# Fitting a nanobody to a flavin reductase

The target is the reductase component of p-hydroxyphenylacetate 3-hydroxylase: MDTALPHDFVPDAENTRALRDAFGRFATGVTIVTTGSDTGGVAITANSFSSVSLDPPMVMWALAEDSNRYQAFKDAQHYAIHILRADQQDLAWKVVRDGTALNDLDLATNAHGVPLLSGCLARFECRQNAVYPGGDHKIILGEVLRAEIGTPGDALTFYCGNMGTL

The starting binder is a 118-residue nanobody: EVQLQESGGGLVQAGGSLRLSCAASGSTYDVFGMGWYRQAPGKQREVVAVIFNGSTTYYVDSVKGRFTISRDNAKNTVYLQMNSLKPEDTAVYYCNVIFSLDSNHEEWGKGTLVTVSS

This is the structural model for those sequences.
């Protein structure tokens, strides 16, 4: 049973690749999340963004506990979520490897010191509302304090382990 | 744990070619990308090229058209074919794996030195 044919399985430590492959069948957008620090800011690429509520305006995303950026974000009271355009793929990959990659760009910051990317499809400036356990991630719930709708354009997507365009 | 072994570096004249190899072992079957990075003297480590599970590739602008990343999934090995080498390509080259968008393997191997003479 080592073919690529459809199959089912019980998730366990021996088949995490299969579970990751199954998760990847759900196409998502790609975001960069930012927060401020004394040294200019920290960024993380994430595809776990979801809208949650219109009233109050709320969003969520998941923060990996094994990320070297975990400490920067787990207690961050303010952060910004940026929905990326297809032509921002290079930036997304730079942030995947290096959480300080945006610091060379001299980004503007908001009143809470959060670095802000411009030119994205949308941006949400958030206040941390709650943090919940989610296994090897924390689920971060945020209240949207300010939103920006950018110029329409092609979205950067993540599907089956690959970035693409919609 | 993931173990990384880079090889193939050396001294080459400008315009020459080298092929780097990186064997990855250990818990590597749950990765979605492998990449090459370099660190020139006095500079920070920078990405050179990345190859993902779907064979999609990324290259830094300075190497596009000259370098080609490829992989052999059966051997968990990634290659960097470097053509038309320039003195500014002189650096220690490292490979590493990417587990997910928000989780990387953070330890680096010893790297392999590439020196390009004019």
């Amino acid at each position: 049973m080592d073919t690529a044919l459809p199959h089912d399985f019980v998730p366990d430590a021996e088949n995490t690749r299969a579970l990751r492959d199954a998760f990847g069948r759900f196409a998502t957008g790609v975001t960069i999340v930012t927060t401020g620090s004394d040294t200019g800011g920290v960024a993380i690429t994430a595809n776990s963004f979801s809208s949650v509520s219109l009233d109050p305006p709320m969003v969520m995303w998941a923060l990996a506990e094994d990320s070297n950026r975990y400490q920067a974000f787990k207690d961050a009271q303010h952060y910004a979520i940026h929905i990326l355009r297809a032509d921002q793929q290079d930036l997304a990959w730079k942030v995947v490897r290096d959480g300080t990659a945006l610091n060379d760009l001299d980004l503007a910051t908001n009143a809470h010191g959060v670095p802000l990317l411009s030119g994205c499809l949308a941006r949400f400036e958030c206040r941390q509302n709650a943090v919940y356990p989610g296994g090897d991630h924390k689920i971060i719930l945020g209240e949207v304090l300010r939103a920006e709708i950018g110029t329409p354009g092609d979205a950067l997507t993540f599907y089956c382990g690959n970035m693409g365009t919609l | 744990e993931v173990q990384l072994q880079e090889s193939g570096g050396g001294l080459v004249q400008a315009g020459g070619s080298l092929r780097l190899s990186c064997a990855a072992s250990g818990s590597t079957y749950d990765v979605f990308g492998m990449g090459w990075y370099r660190q020139a003297p006095g500079k920070q480590r920078e990405v050179v090229a990345v190859i993902f599970n779907g064979s999609t590739t990324y290259y830094v602008d300075s190497v596009k058209g000259r370098f080609t990343i490829s992989r052999d999934n059966a051997k968990n090995t990634v290659y960097l074919q470097m053509n038309s080498l320039k003195p500014e390509d002189t650096a220690v080259y490292y490979c590493n794996v990417i587990f997910s968008l928000d989780s990387n393997h953070e330890e680096w191997g010893k790297g392999t030195l590439v020196t390009v003479s004019s």

The nanobody's CDR1 meets target T16 and R17, CDR2 lies near target W93, and CDR3 reaches target F158 and the loop around D66. Numbering runs sequentially along each chain, without an antibody scheme.

All structures and binding changes here are computed, and none has been checked by measurement. Each mutant is compared with the reference, the best design so far.

## The CDR3 and CDR1 anchors

L101Q is predicted to be very harmful to binding. The CDR3 leucine packs against target T45, N47, W93 and F158, whereas the mutant has no reliable binding pose. A polar amide is probably costly to bury beside these aromatic rings.

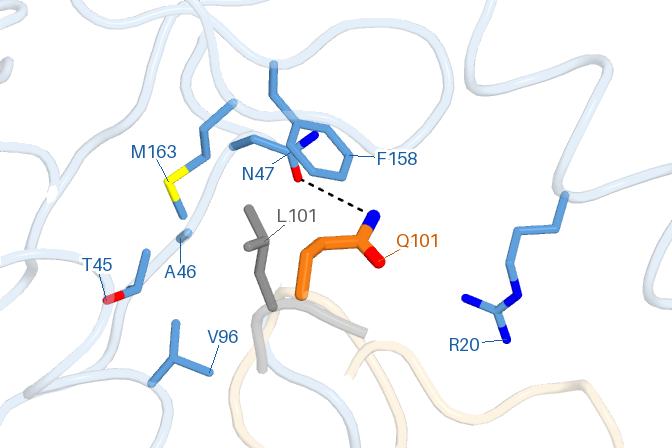
L101Q near target T45, N47 and F158, with the old side chain gray, the new one orange and target residues blue. Throughout, dashed lines are the polar contacts of just the one model drawn; the text follows the consensus of the predictions, so the two can differ.

With D30P+V97A in place, the binder is expected to underperform the reference. Binder D30 hydrogen-bonds to target T16, and the backbone of binder V97 to target R97. The mutant cannot be placed confidently. Proline may strain CDR1, or alanine may weaken the base of CDR3.

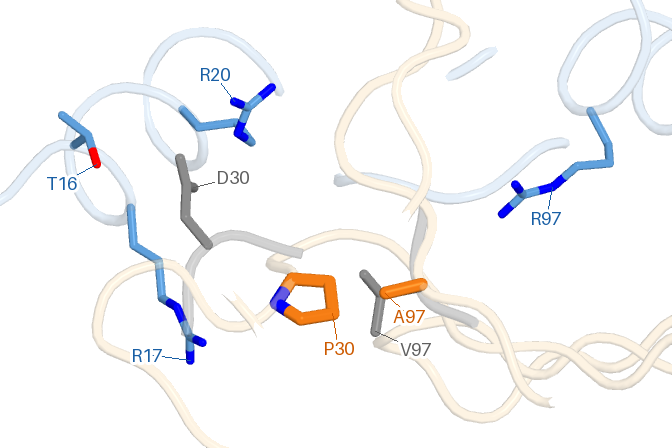
D30P+V97A laid onto the earlier pose, near target T16, R17, R20 and R97.

D30S+H105K is a weaker binder in the prediction, also without a dependable pose. It alters the T16 contact again, along with binder H105, whose backbone bonds to target R97. Lysine may be unwelcome near that arginine, but the two effects cannot be separated.

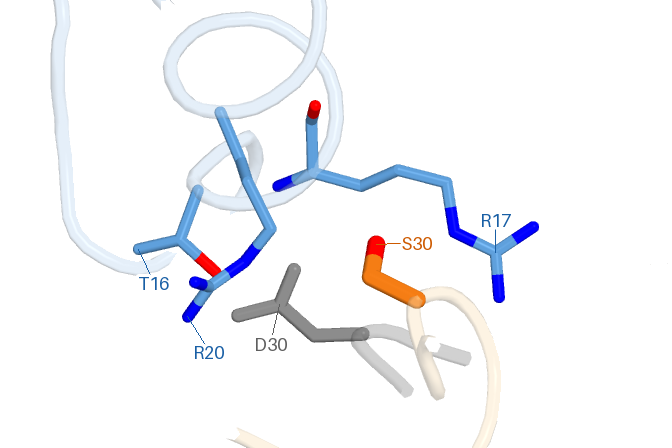
D30S laid onto the earlier pose, near target T16, R17 and R20.

## The CDR1 and CDR2 edges

Y29D+T56H is predicted to benefit binding and becomes the reference. Binder position 29 keeps its backbone hydrogen bond to target R17, now with a complementary charge. In CDR2, T56 only grazes target N162, whereas histidine packs against and hydrogen-bonds to target W93. Packing on target R97 also passes from binder Y37 and N104 to V50 and Y58. Either replacement could supply the gain.

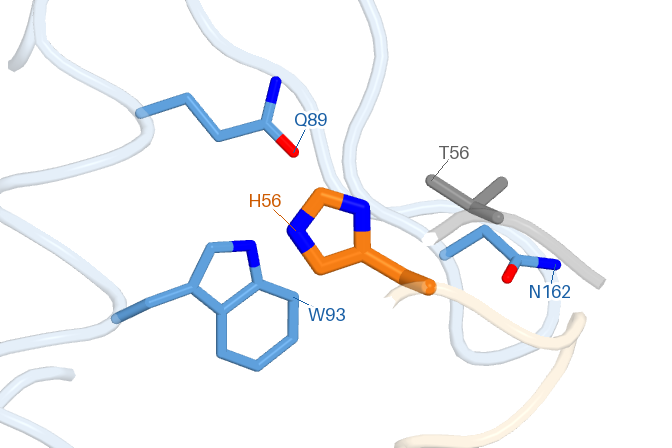
T56H beside target Q89, W93 and N162.

With D30R in place, the modelled binder outperforms the reference and succeeds it. The aspartate hydrogen-bonds to target T16 and forms a salt bridge with R20. Arginine instead bonds to R20 through its backbone and reaches target D66 for a new salt bridge. This apparently outweighs the hydrogen bonds lost by binder D29 and H56, and shows that position 30 need not be acidic.

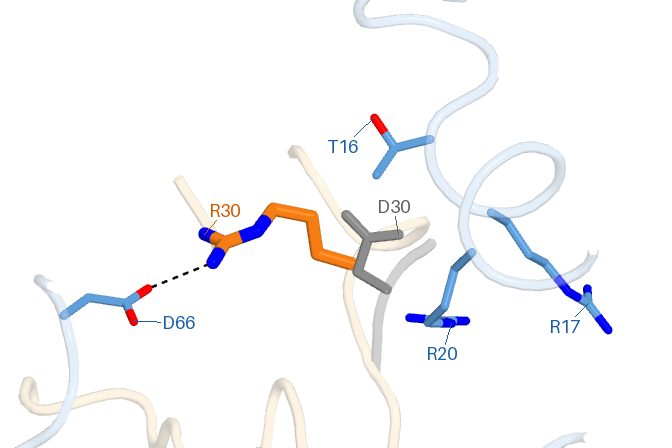
D30R among target T16, R17, R20 and D66.

D29E is predicted to bind about as well as the reference and is not kept. Aspartate packs on target R17, while the longer glutamate packs on target E14 and hydrogen-bonds to the R17 backbone. This edge seems to accept either acid.

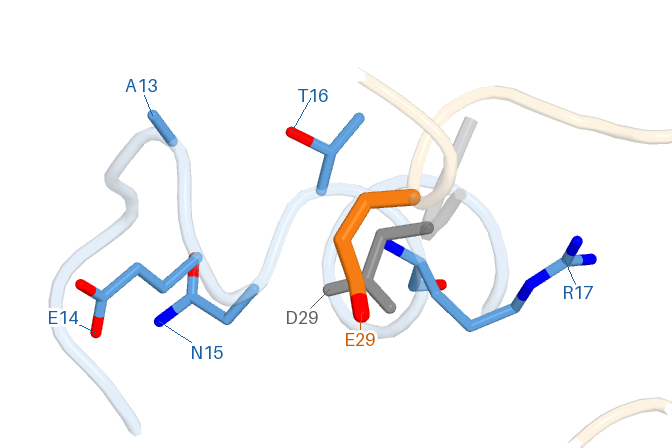
D29E near target E14, T16 and R17.

## The surface around target W93 and F158

The computed effect of F32R is severely harmful. This CDR1 phenylalanine rests against target W93, F158 and G161, and no credible pose emerges with arginine. A flexible, charged side chain is probably a poor substitute for a ring on this largely nonpolar surface.

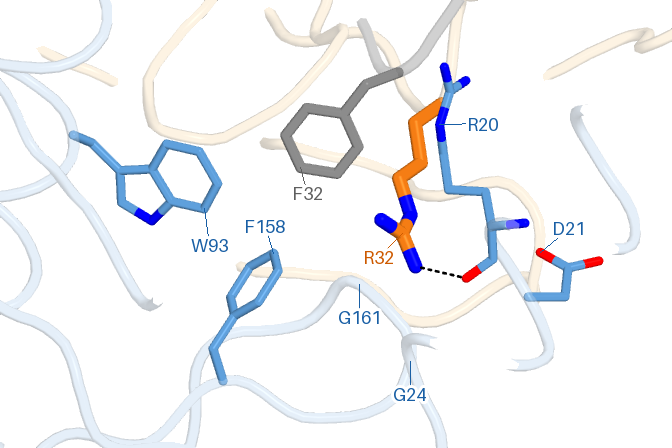
F32R near target R20, W93, F158 and G161.

With L101V+D102N in place, the binder is predicted to fall far short of the reference. The shorter valine keeps target T45 and F158 but loses N47, W93 and V96. Binder D102 packs on target I44 and hydrogen-bonds with A64 and S67, whereas asparagine only touches A46. Both losses may contribute.

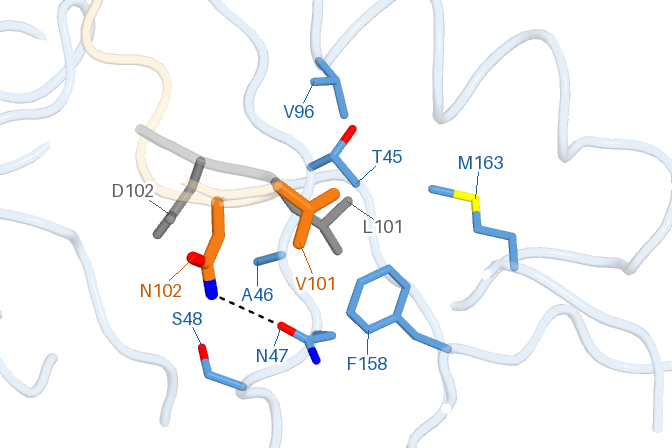
L101V+D102N near target T45, A46, N47, V96 and F158.

F32V+Y58E is expected to be a weaker binder. Valine retains only target W93 of the ring's three partners. In CDR2, Y58 packs on target R97, while glutamate lies against target K94. The pose shifts, and binder R30 trades its salt bridge with target D66 for one with D21. The two rings may help hold the nanobody in position.

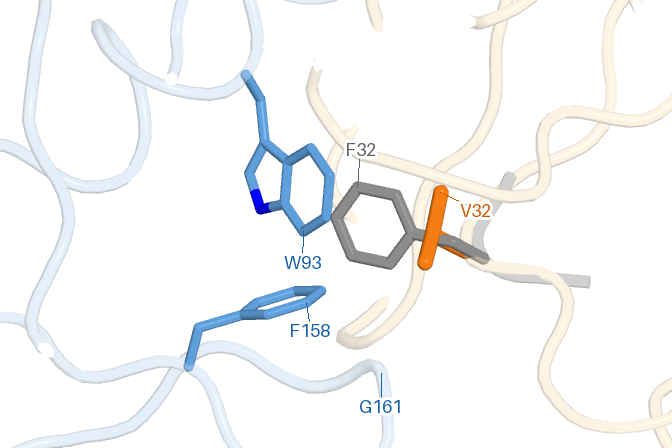
F32V near target W93, F158 and G161, with the old binder laid onto the new pose.

Y58L+L101H is predicted to do great harm and yields no trustworthy pose. It removes both the tyrosine against target R97 and the leucine against W93, V96 and F158. A penalty for polar histidine would agree with L101Q, although Y58L may share responsibility.

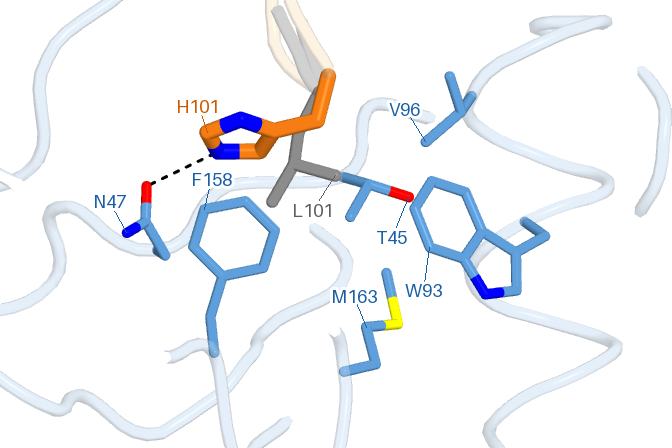
L101H among target N47, W93, V96 and F158.

With F32W+Y58E in place, the binder underperforms the reference in the model. Tryptophan keeps target W93 and F158 and hydrogen-bonds to the G161 backbone, but binder L101 loses contact with W93. Glutamate gives up target R97 and sits near the like charge of target D90. Y58E appears in two weaker mutants, which makes it suspect, though it is never tested alone.

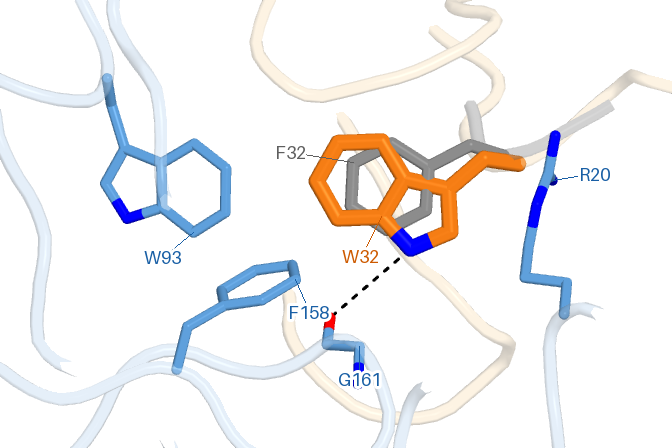
F32W near target W93, F158 and G161.

## The target's D66 loop and the CDR2 flank

L101I+N104G is predicted to be a stronger binder and becomes the reference. Isoleucine touches fewer target residues than leucine but preserves nonpolar packing on V96 and F158, along with N47. Binder N104 makes only glancing contacts, whereas glycine forms a backbone hydrogen bond to target N68. Binder D102 gains a bond to target H137, and S103 exchanges one with D66 for one with S67. Glycine may let CDR3 settle against the loop, but its contribution is not isolated.

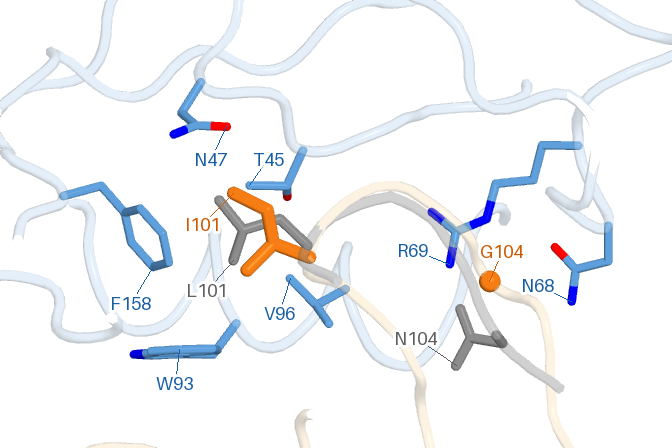
L101I+N104G near target N47, N68, V96 and F158.

D102N+G104D is computed to harm binding. The new aspartate adds a salt bridge to target R69 and further contact with N68. Asparagine, however, again touches only target A46, giving up I44, S67 and H137, and binder I101 loses target V96. A new salt bridge evidently need not repay disruption of its neighbours.

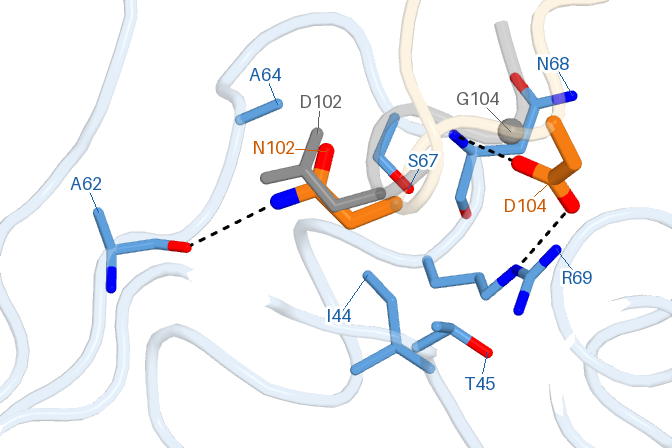
D102N+G104D near target I44, S67, N68 and R69.

With F32Y+F52Y in place, the binder is predicted to outperform the reference and takes its place. Y32 keeps the packing on target W93, F158 and G161 and adds a hydrogen bond to the G161 backbone. In CDR2, Y52 stays on target W93 and exchanges packing on V96 and R97 for a hydrogen bond to R97. Each hydroxyl finds a partner while the ring is retained, which plausibly explains their joint gain.

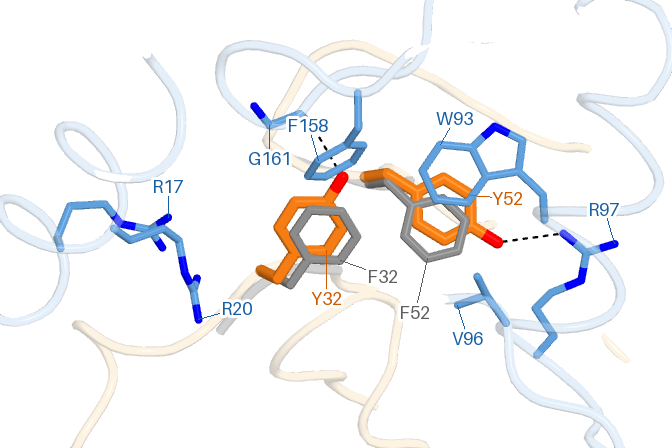
F32Y+F52Y near target W93, R97, F158 and G161.

Y58R+S103A is expected to be a much weaker binder, and its pose is uncertain. Arginine puts a positive charge where tyrosine packs on target R97. Alanine removes the CDR3 hydroxyl that bonds to target D66. Repulsion, the missing bond or both could be responsible.

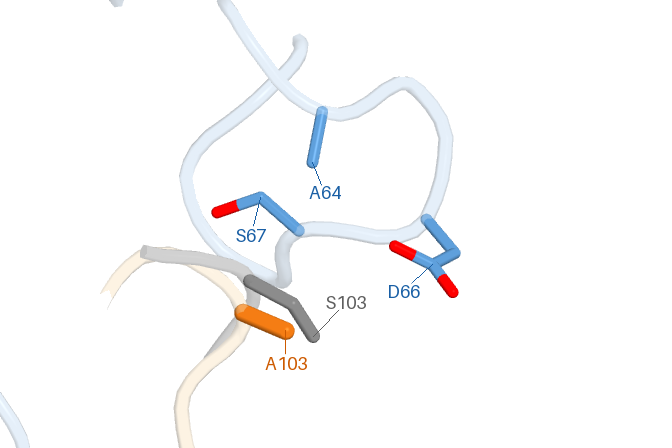
S103A near target A64, D66 and S67.

N53H+S103P is strongly detrimental to predicted binding. In CDR2, N53 hydrogen-bonds to the backbone of target C160 and G161, while histidine keeps only the C160 bond. Proline, lacking both a hydroxyl and a backbone NH, loses the bonds to target D66 and N68. It packs on target I44, R69 and V96, but this apparently cannot compensate, and binder D102 also loses target H137.

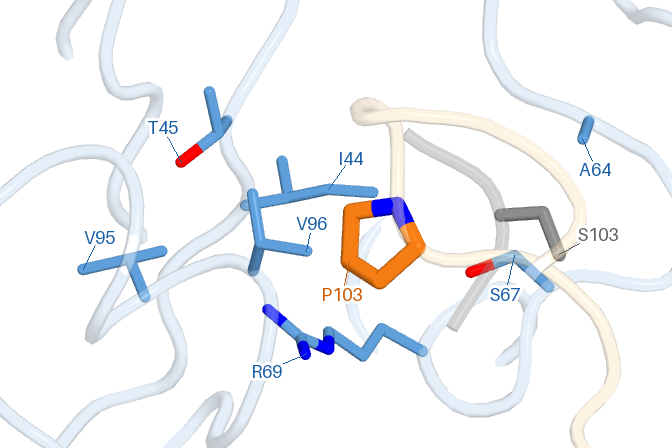
S103P near target I44, S67, R69 and V96.

## What the target wants

The best design carries Y29D+D30R+F32Y+F52Y+T56H+L101I+N104G. It has a confidently modelled interface and is predicted to bind far better than the start.

Its sequence is: EVQLQESGGGLVQAGGSLRLSCAASGSTDRVYGMGWYRQAPGKQREVVAVIYNGSHTYYVDSVKGRFTISRDNAKNTVYLQMNSLKPEDTAVYYCNVIFSIDSGHEEWGKGTLVTVSS

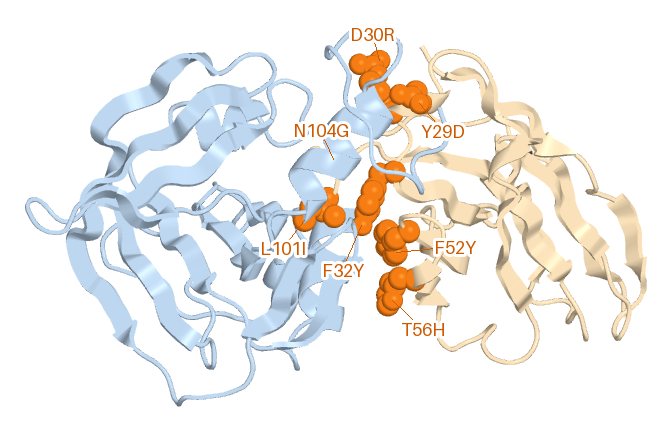
The final complex, with the target pale blue, the binder pale orange and the side chains changed from the start as orange spheres.

The predictions favor covering target W93, V96 and F158 with an aromatic ring at binder position 32 and leucine or isoleucine at 101. Tyrosines at 32 and 52 add hydrogen bonds to target G161 and R97, while binder H56 packs on W93 and Y58 on R97.

Around this core, they favor polar side chains with matching partners: binder N53 for the target backbone at C160 and G161, D102 for target H137, and S103 for target D66, with glycine at 104. Near target T16, R17 and R20, arginine is preferred to aspartate at binder position 30, and either acid serves at 29.

The clearest things to avoid are arginine at 32 and glutamine at 101. Evidence from paired replacements also argues, less firmly, against valine at either position, histidine at 101, a charge at 58, and giving up D102 or S103.